Fitting a minibinder to a bacterial lysozyme

Let's begin with a tyrosine. It sits on a helix of our target, a lysozyme from Gammaproteobacteria, and offers both a broad ring to lean against and a hydroxyl for hydrogen bonding. Facing it is a minibinder of 85 residues.

Here is the target: IERKKYSDEEIAQRWVNDIKVAEKCVNDWANGKNLPQGAFEAAVSITFNVGCSKLKYSTLFKHAKNGDIQAMCDQFPRWKYANGKVLRGLEIRRQKERELCLADLHKS

And here is the starting binder: MISEKELEKAKKYVLKEIKEDFEVLKKYKSGSDKWEEQVDNIIMNTYAFAEKYMKKRGYPDKINDAFDLAMGSVEKKIEEIEKNQ

In silico complex, binder last:
């Protein structure tokens, strides 16, 4: 990670690349290609926010790999901490990600 | 830039700091909510101690390397605990 200033185009490209890293992580470690679309998007969102390094070992990814989508989605609220403290902004984000994760399970 | 010896020292430090977390895990039935919560807690503590150690040693760019090395032993230990239930 560099501390140099970047142009607006370079900042946008780095953001896109970071999203692609999160997507690859979910595909590689959470069976992302076989997840319902909402579950995939939620997994990418939490991975971008928390980081692949921690999530690839998580019980959230274990449930995703096993195809247990309900159990996977119910794991999101556990990831609400920064620096050992619950942050309300993360808590709210996790609840929205859980809703997204479940979105396709109830559409049929 | 960083030797494998430094990463091994980081792993040993982390495993020592989280030793009691494995004793807590042993109290829960594998697959239960408390078991899964404790597994995720162990992962988070492993990262926190790898981060603390590597920052103190001047290698913040190698935190993930130290974390991944420690996680190899952590996963093996969790599997051993699960198998012995």
């Amino acid at each position: 990670i560099e501390r140099k200033k970047y142009s607006d185009e370079e900042i946008a490209q780095r953001w896109v690349n970071d999203i692609k890293v999160a997507e690859k992580c979910v595909n590689d470690w959470a069976n992302g290609k076989n997840l319902p679309q909402g579950a995939f998007e939620a997994a990418v969102s939490i991975t971008f926010n928390v980081g692949c390094s921690k999530l690839k070992y998580s019980t959230l990814f274990k449930h995703a790999k096993n195809g247990d989508i309900q159990a996977m989605c119910d794991q999101f609220p556990r990831w609400k901490y920064a620096n050992g403290k619950v942050l309300r902004g993360l808590e709210i984000r996790r609840q929205k990600e859980r809703e997204l994760c479940l979105a396709d399970l109830h559409k049929s | 830039m960083i030797s494998e010896k430094e990463l091994e020292k980081a792993k040993k430090y982390v495993l020592k700091e989280i030793k009691e977390d494995f004793e807590v895990l042993k109290k829960y039935k594998s697959g239960s909510d408390k078991w899964e919560e404790q597994v995720d807690n162990i992962i988070m503590n492993t990262y926190a101690f790898a981060e603390k150690y590597m920052k103190k040693r001047g290698y913040p760019d190698k935190i993930n390397d130290a974390f991944d090395l420690a996680m190899g032993s952590v996963e093996k230990k969790i599997e051993e605990i699960e198998k012995n239930q």

Every structure and every verdict on binding here comes from computation, and nothing has been measured.

That tyrosine is Y57. Around it gather the binder's I43, from helix 2, and F67, M71 and E75, from helix 3, while binder D68 hydrogen bonds to it and forms a salt bridge with target K56. Helix 2 also reaches a second patch of the target, around T59, H63 and W79. We make each variant from the best design so far, which we call the template.

We start with I43V, in helix 2, and get a better predicted binder. Isoleucine rests against target Y57, and valine keeps that contact while also meeting K54. The shorter branched side chain may let the helix settle more comfortably. V43 goes into the template.

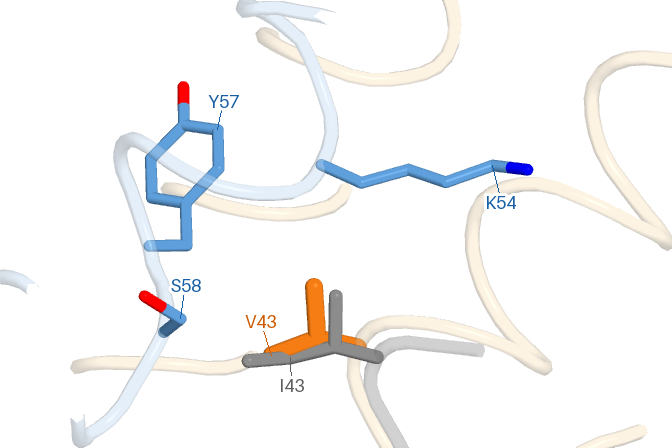
I43V, with the old side chain in gray, the new one in orange, and target K54, Y57 and S58 in blue. Throughout, dashed lines are the polar contacts of just the one model drawn; the description keeps to bonds found in a majority of the models.

Next door, M44W gives a far poorer predicted binder. Tryptophan touches target K54 and W79, just as the template's methionine does, but binder D40 loses its packing against W79, and binder F67 loses K54. The bulky ring probably crowds its neighbors out of position, so we keep methionine.

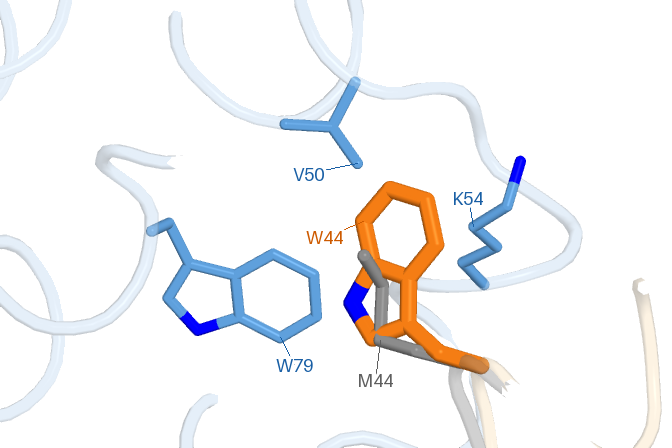
M44W beside target V50, K54 and W79.

With V43L + M71L, predicted binding is much poorer. Both original residues lie against target Y57, and with the leucines the binder can no longer be placed reliably. Being hydrophobic is apparently not enough here, though we cannot say which substitution does the damage.

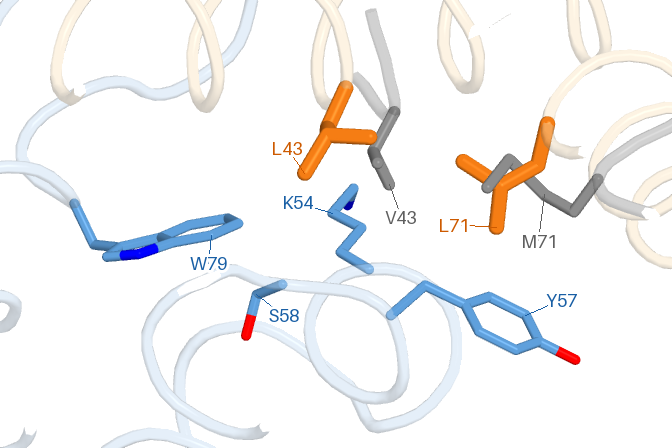
V43L + M71L with target K54, Y57, S58 and W79.

Over in helix 3, F67H leaves predicted binding about level. Phenylalanine lies against target S53, K54 and Y57. Histidine gives up K54, keeps the others and adds a hydrogen bond to the backbone of S53. Perhaps gain and loss cancel. The template stands.

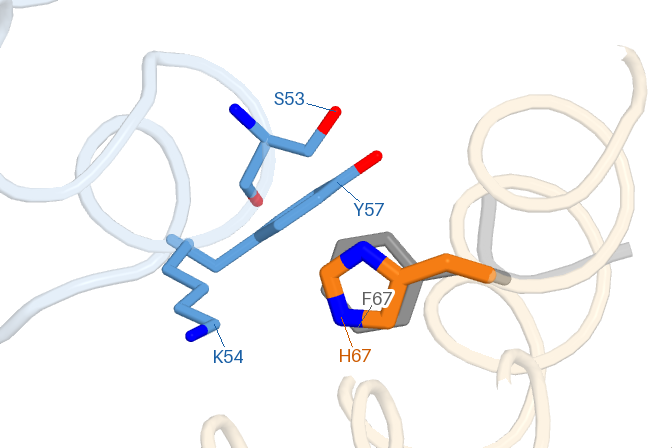
F67H near target S53, K54 and Y57.

D33F, in helix 2, makes a poorer predicted binder. In the template, the aspartate forms a salt bridge with target R78, and its backbone hydrogen bonds to the same residue. Phenylalanine merely leans on the arginine, and binder F67 slips away from target K54. A ring seems a poor trade for a complementary charge, and D33 stays.

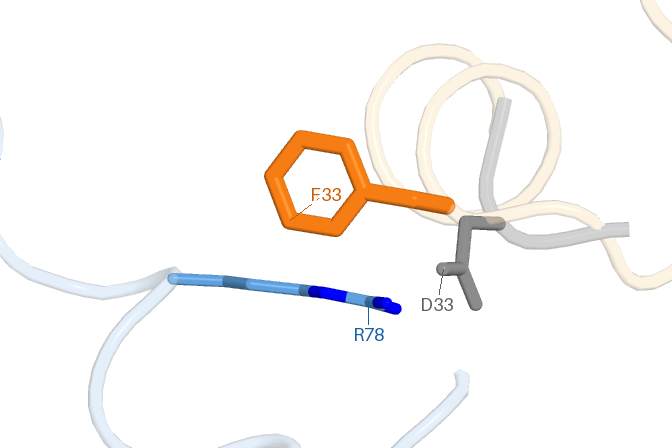
D33F next to target R78.

Now take G31E + E36Q, a far poorer predicted binder. The loop glycine has no lasting target contact, and its replacement only grazes target K62. Glutamine at 36 preserves the packing on target T59 and the hydrogen bonds to H63 and Q75. Elsewhere, though, binder V39 and D40 stop packing against T59, and binder F67 loses target K54. Either change in charge might shift the binder, and we adopt neither.

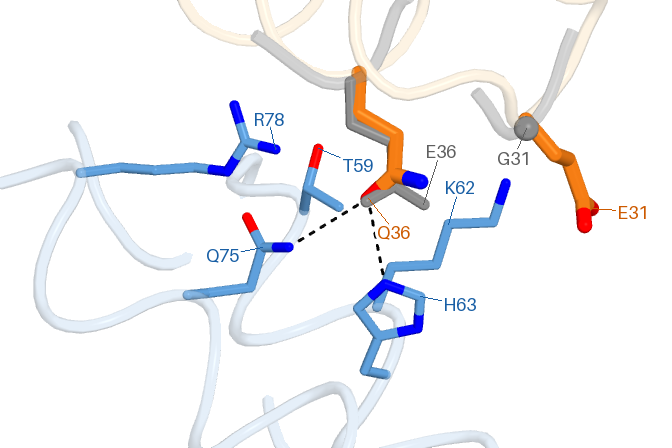
G31E + E36Q with target T59, K62, H63, Q75 and R78.

Y47G + E75H changes both contacting helices, and predicted binding falls steeply. Binder Y47 covers target S53 and K54, and E75 touches target Y57, but the variant yields no trustworthy complex to compare. Glycine removes a large ring and tends to loosen helices, which is a plausible cause, although histidine may contribute. We discard the pair.

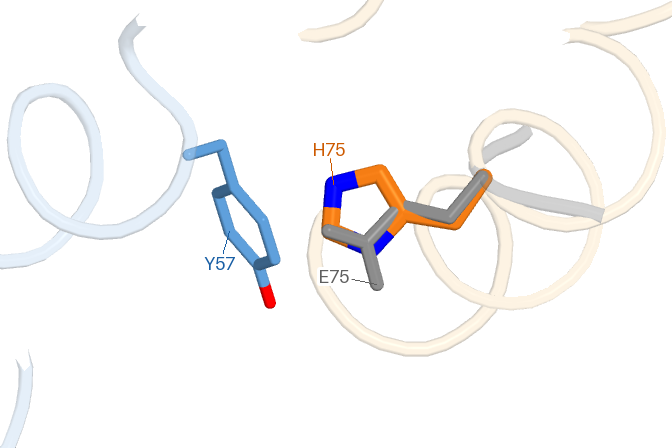
The E75H substitution beside target Y57.

What about E36S alone? It is a much poorer predicted binder. The glutamate reaches from helix 2 to target T59, H63 and Q75, and with serine the binder's position becomes uncertain. Serine is presumably too short for those partners, and it also lacks the charge. E36 remains.

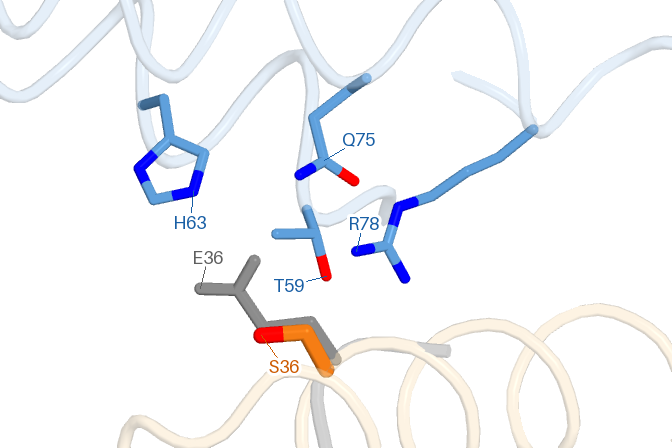
E36S among target T59, H63, Q75 and R78.

In helix 3, F67T + E75Y comes out far poorer in predicted binding. Threonine only brushes target Y57, where phenylalanine spans S53, K54 and Y57. The new tyrosine at 75 rests on Y57 as glutamate does. The lost packing at 67 is the natural suspect, but this pair cannot prove it, and neither substitution is kept.

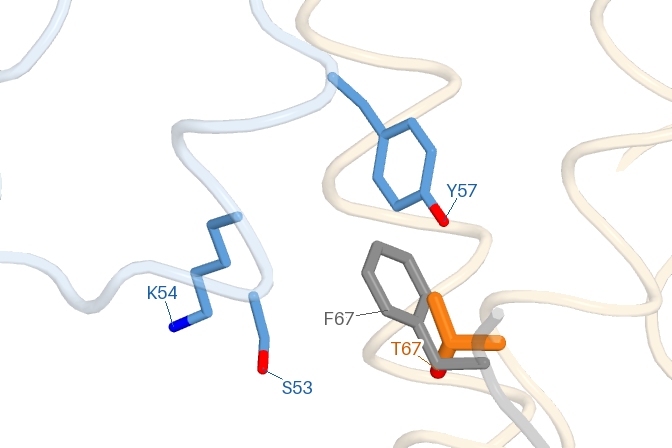
The F67T substitution with target S53, K54 and Y57.

N64S + E75Y gives that tyrosine a different partner, and the result is a poorer predicted binder than the template. Asparagine's hydrogen bond to target S53 gives way to a glancing touch from serine. Binder Y75 lies against target Y57 and now hydrogen bonds to its backbone. The milder setback suggests that N64S costs less than F67T, though the effect of E75Y itself is unknown. Our template is unchanged.

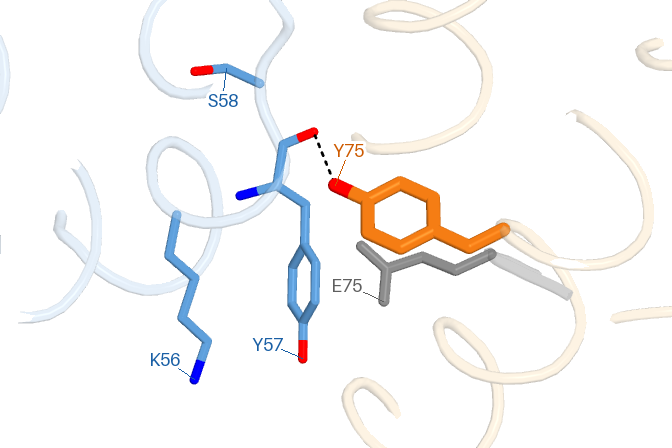
The E75Y substitution near target K56, Y57 and S58.

Back in helix 2, Y47E lowers predicted binding. Tyrosine packs against target S53 and K54, while glutamate hydrogen bonds to S53 and still touches K54. That sounds reasonable locally, but binder D33 loses its salt bridge to target R78, and binder D40 and M44 both come off target W79. The ring may help seat the whole helix, so we retain it.

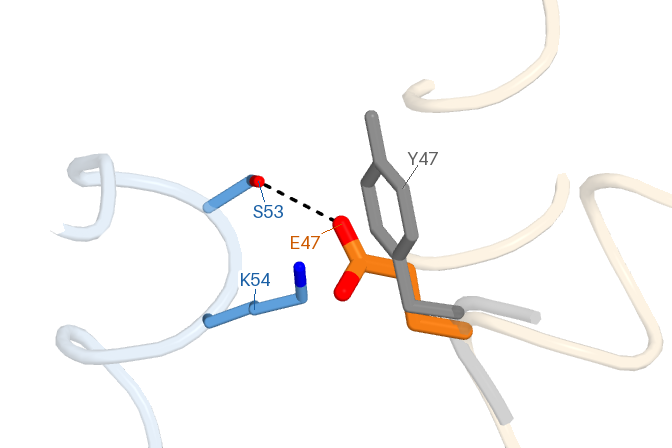
Y47E facing target S53 and K54.

F67M, in helix 3, produces a better predicted binder. Methionine keeps only target Y57, letting go of S53 and K54, so the contacts alone don't explain the gain. One possibility is that a flexible, nonpolar chain fits the tyrosine more easily than a rigid ring does. The template now carries V43 and M67.

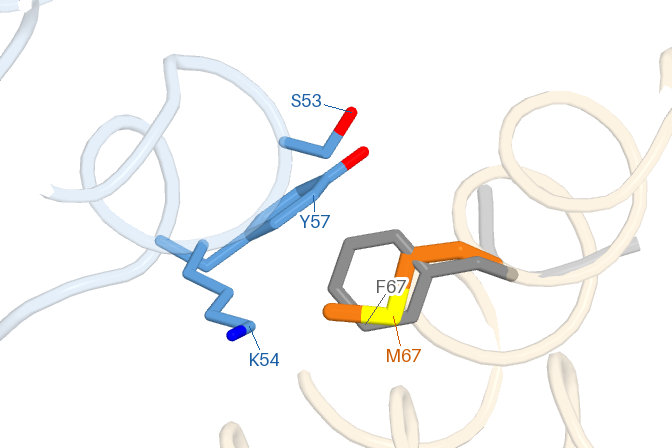
F67M alongside target S53, K54 and Y57.

With D40L, in helix 2, we get a poorer predicted binder. Aspartate hydrogen bonds to the side chain and backbone of target T59 and packs against T59 and W79. Leucine cannot make those bonds, and lies against target R78 and W79. Its neighbors rearrange too. Binder E36 gains a hydrogen bond to T59 and contact with R78, and binder E37 gains a salt bridge to R78. But E36 loses its bond to target H63, and both it and binder V39 stop packing on T59. The new contacts apparently fail to compensate, and we keep D40.

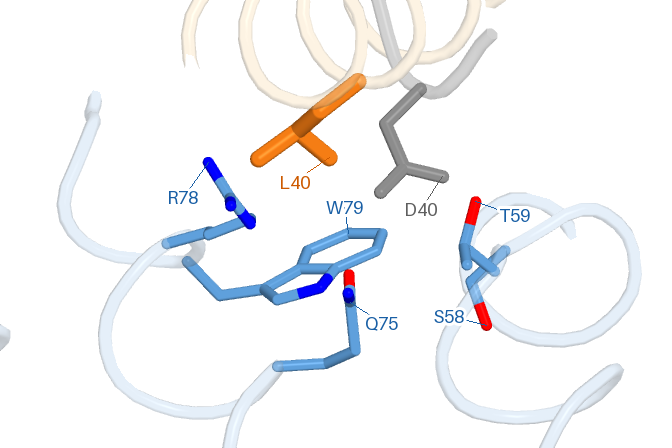
D40L amid target S58, T59, Q75, R78 and W79.

M67R makes the predicted binding far poorer. Methionine sits against target Y57, whereas with arginine no dependable arrangement emerges. Both side chains are long and flexible, so the trouble may be the bulky positive group, near target K54 and K56. Methionine holds its place.

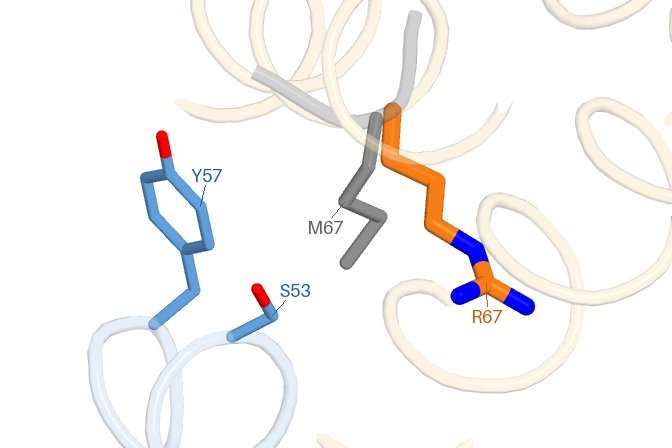
M67R with target S53 and Y57.

Further along helix 3, E75I is about as good a predicted binder as the template. Isoleucine touches target Y57 just as glutamate does, which suggests that this contact doesn't depend on charge. We stay with E75.

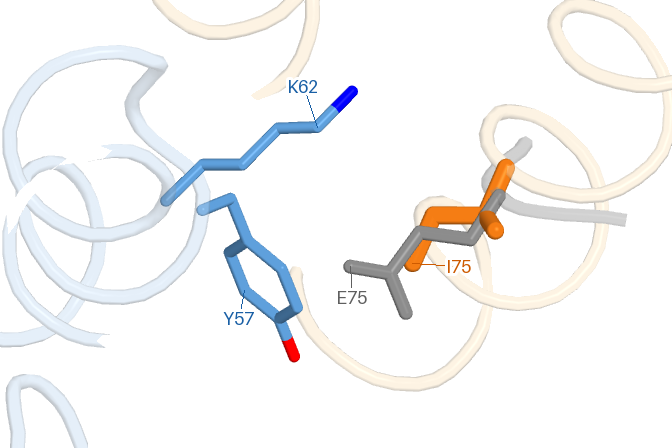
E75I near target Y57 and K62.

For E37K + D65E, predicted binding is essentially unchanged. In helix 2, lysine packs against target R78, which glutamate only skims, while the backbone of binder D33 loses its hydrogen bond to that arginine. Position 65, in helix 3, has no persistent target contact either way. Neither substitution is carried forward.

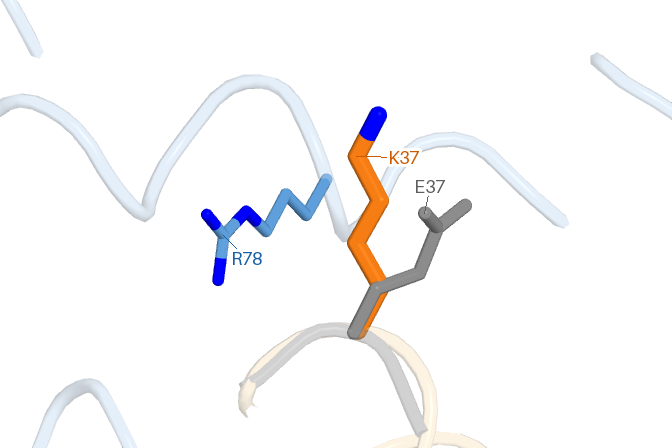
The E37K substitution beside target R78.

T46S + V74A trims a side chain in each of helices 2 and 3, and yields a better predicted binder. Neither position steadily touches the target, before or after, so the contacts offer no explanation. The smaller residues might adjust the binder's own packing, but we cannot divide the credit. Both join the template.

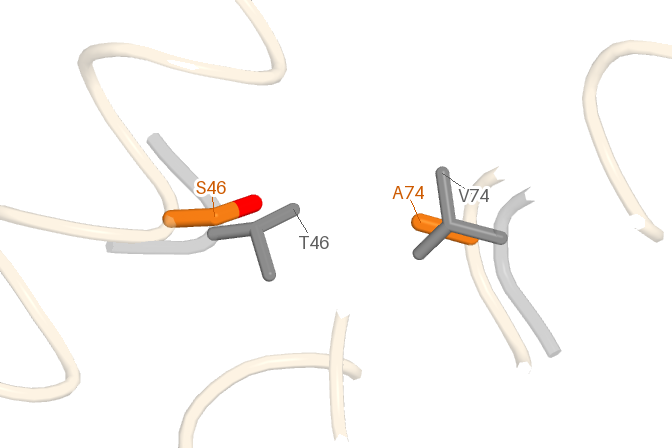
T46S + V74A, with no target residue near enough to be drawn.

That makes I43V + T46S + F67M + V74A our best design, a far better predicted binder than the start, with a confidently modelled interface.

Its sequence is: MISEKELEKAKKYVLKEIKEDFEVLKKYKSGSDKWEEQVDNIVMNSYAFAEKYMKKRGYPDKINDAMDLAMGSAEKKIEEIEKNQ

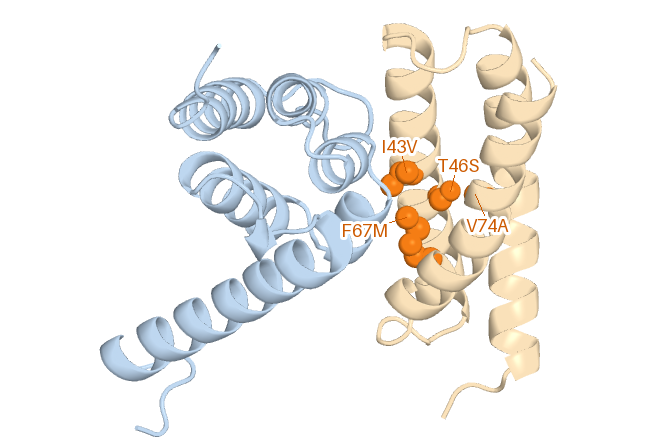
The whole final complex, with the target in pale blue, the binder in pale orange, and the side chains changed by I43V + T46S + F67M + V74A as orange spheres.

So what does this target want? Around its Y57, the predictions favor nonpolar side chains of the right shape: a compact valine at binder position 43 and a flexible methionine at 67, next to the original M71. Position 75 accepts isoleucine as readily as glutamate. At the rim, binder N64 bonds to target S53, and binder D68, never varied, bonds to target K56 and Y57.

Along helix 2, the predictions favor acidic residues at 33, 36 and 40. In the final model, D33 meets target R78 through its backbone, E36 hydrogen bonds to target H63 and forms a salt bridge with R78, and D40 holds target T59. They also favor methionine at 44 against target W79, and tyrosine at 47 over target S53 and K54.

And they argue against a bulky ring at 44, arginine at 67, a short side chain at 36, giving up the ring at 47, or exchanging the aspartates at 33 and 40 for hydrophobic residues. When a substitution adds a contact, look along the rest of the interface for what it takes away.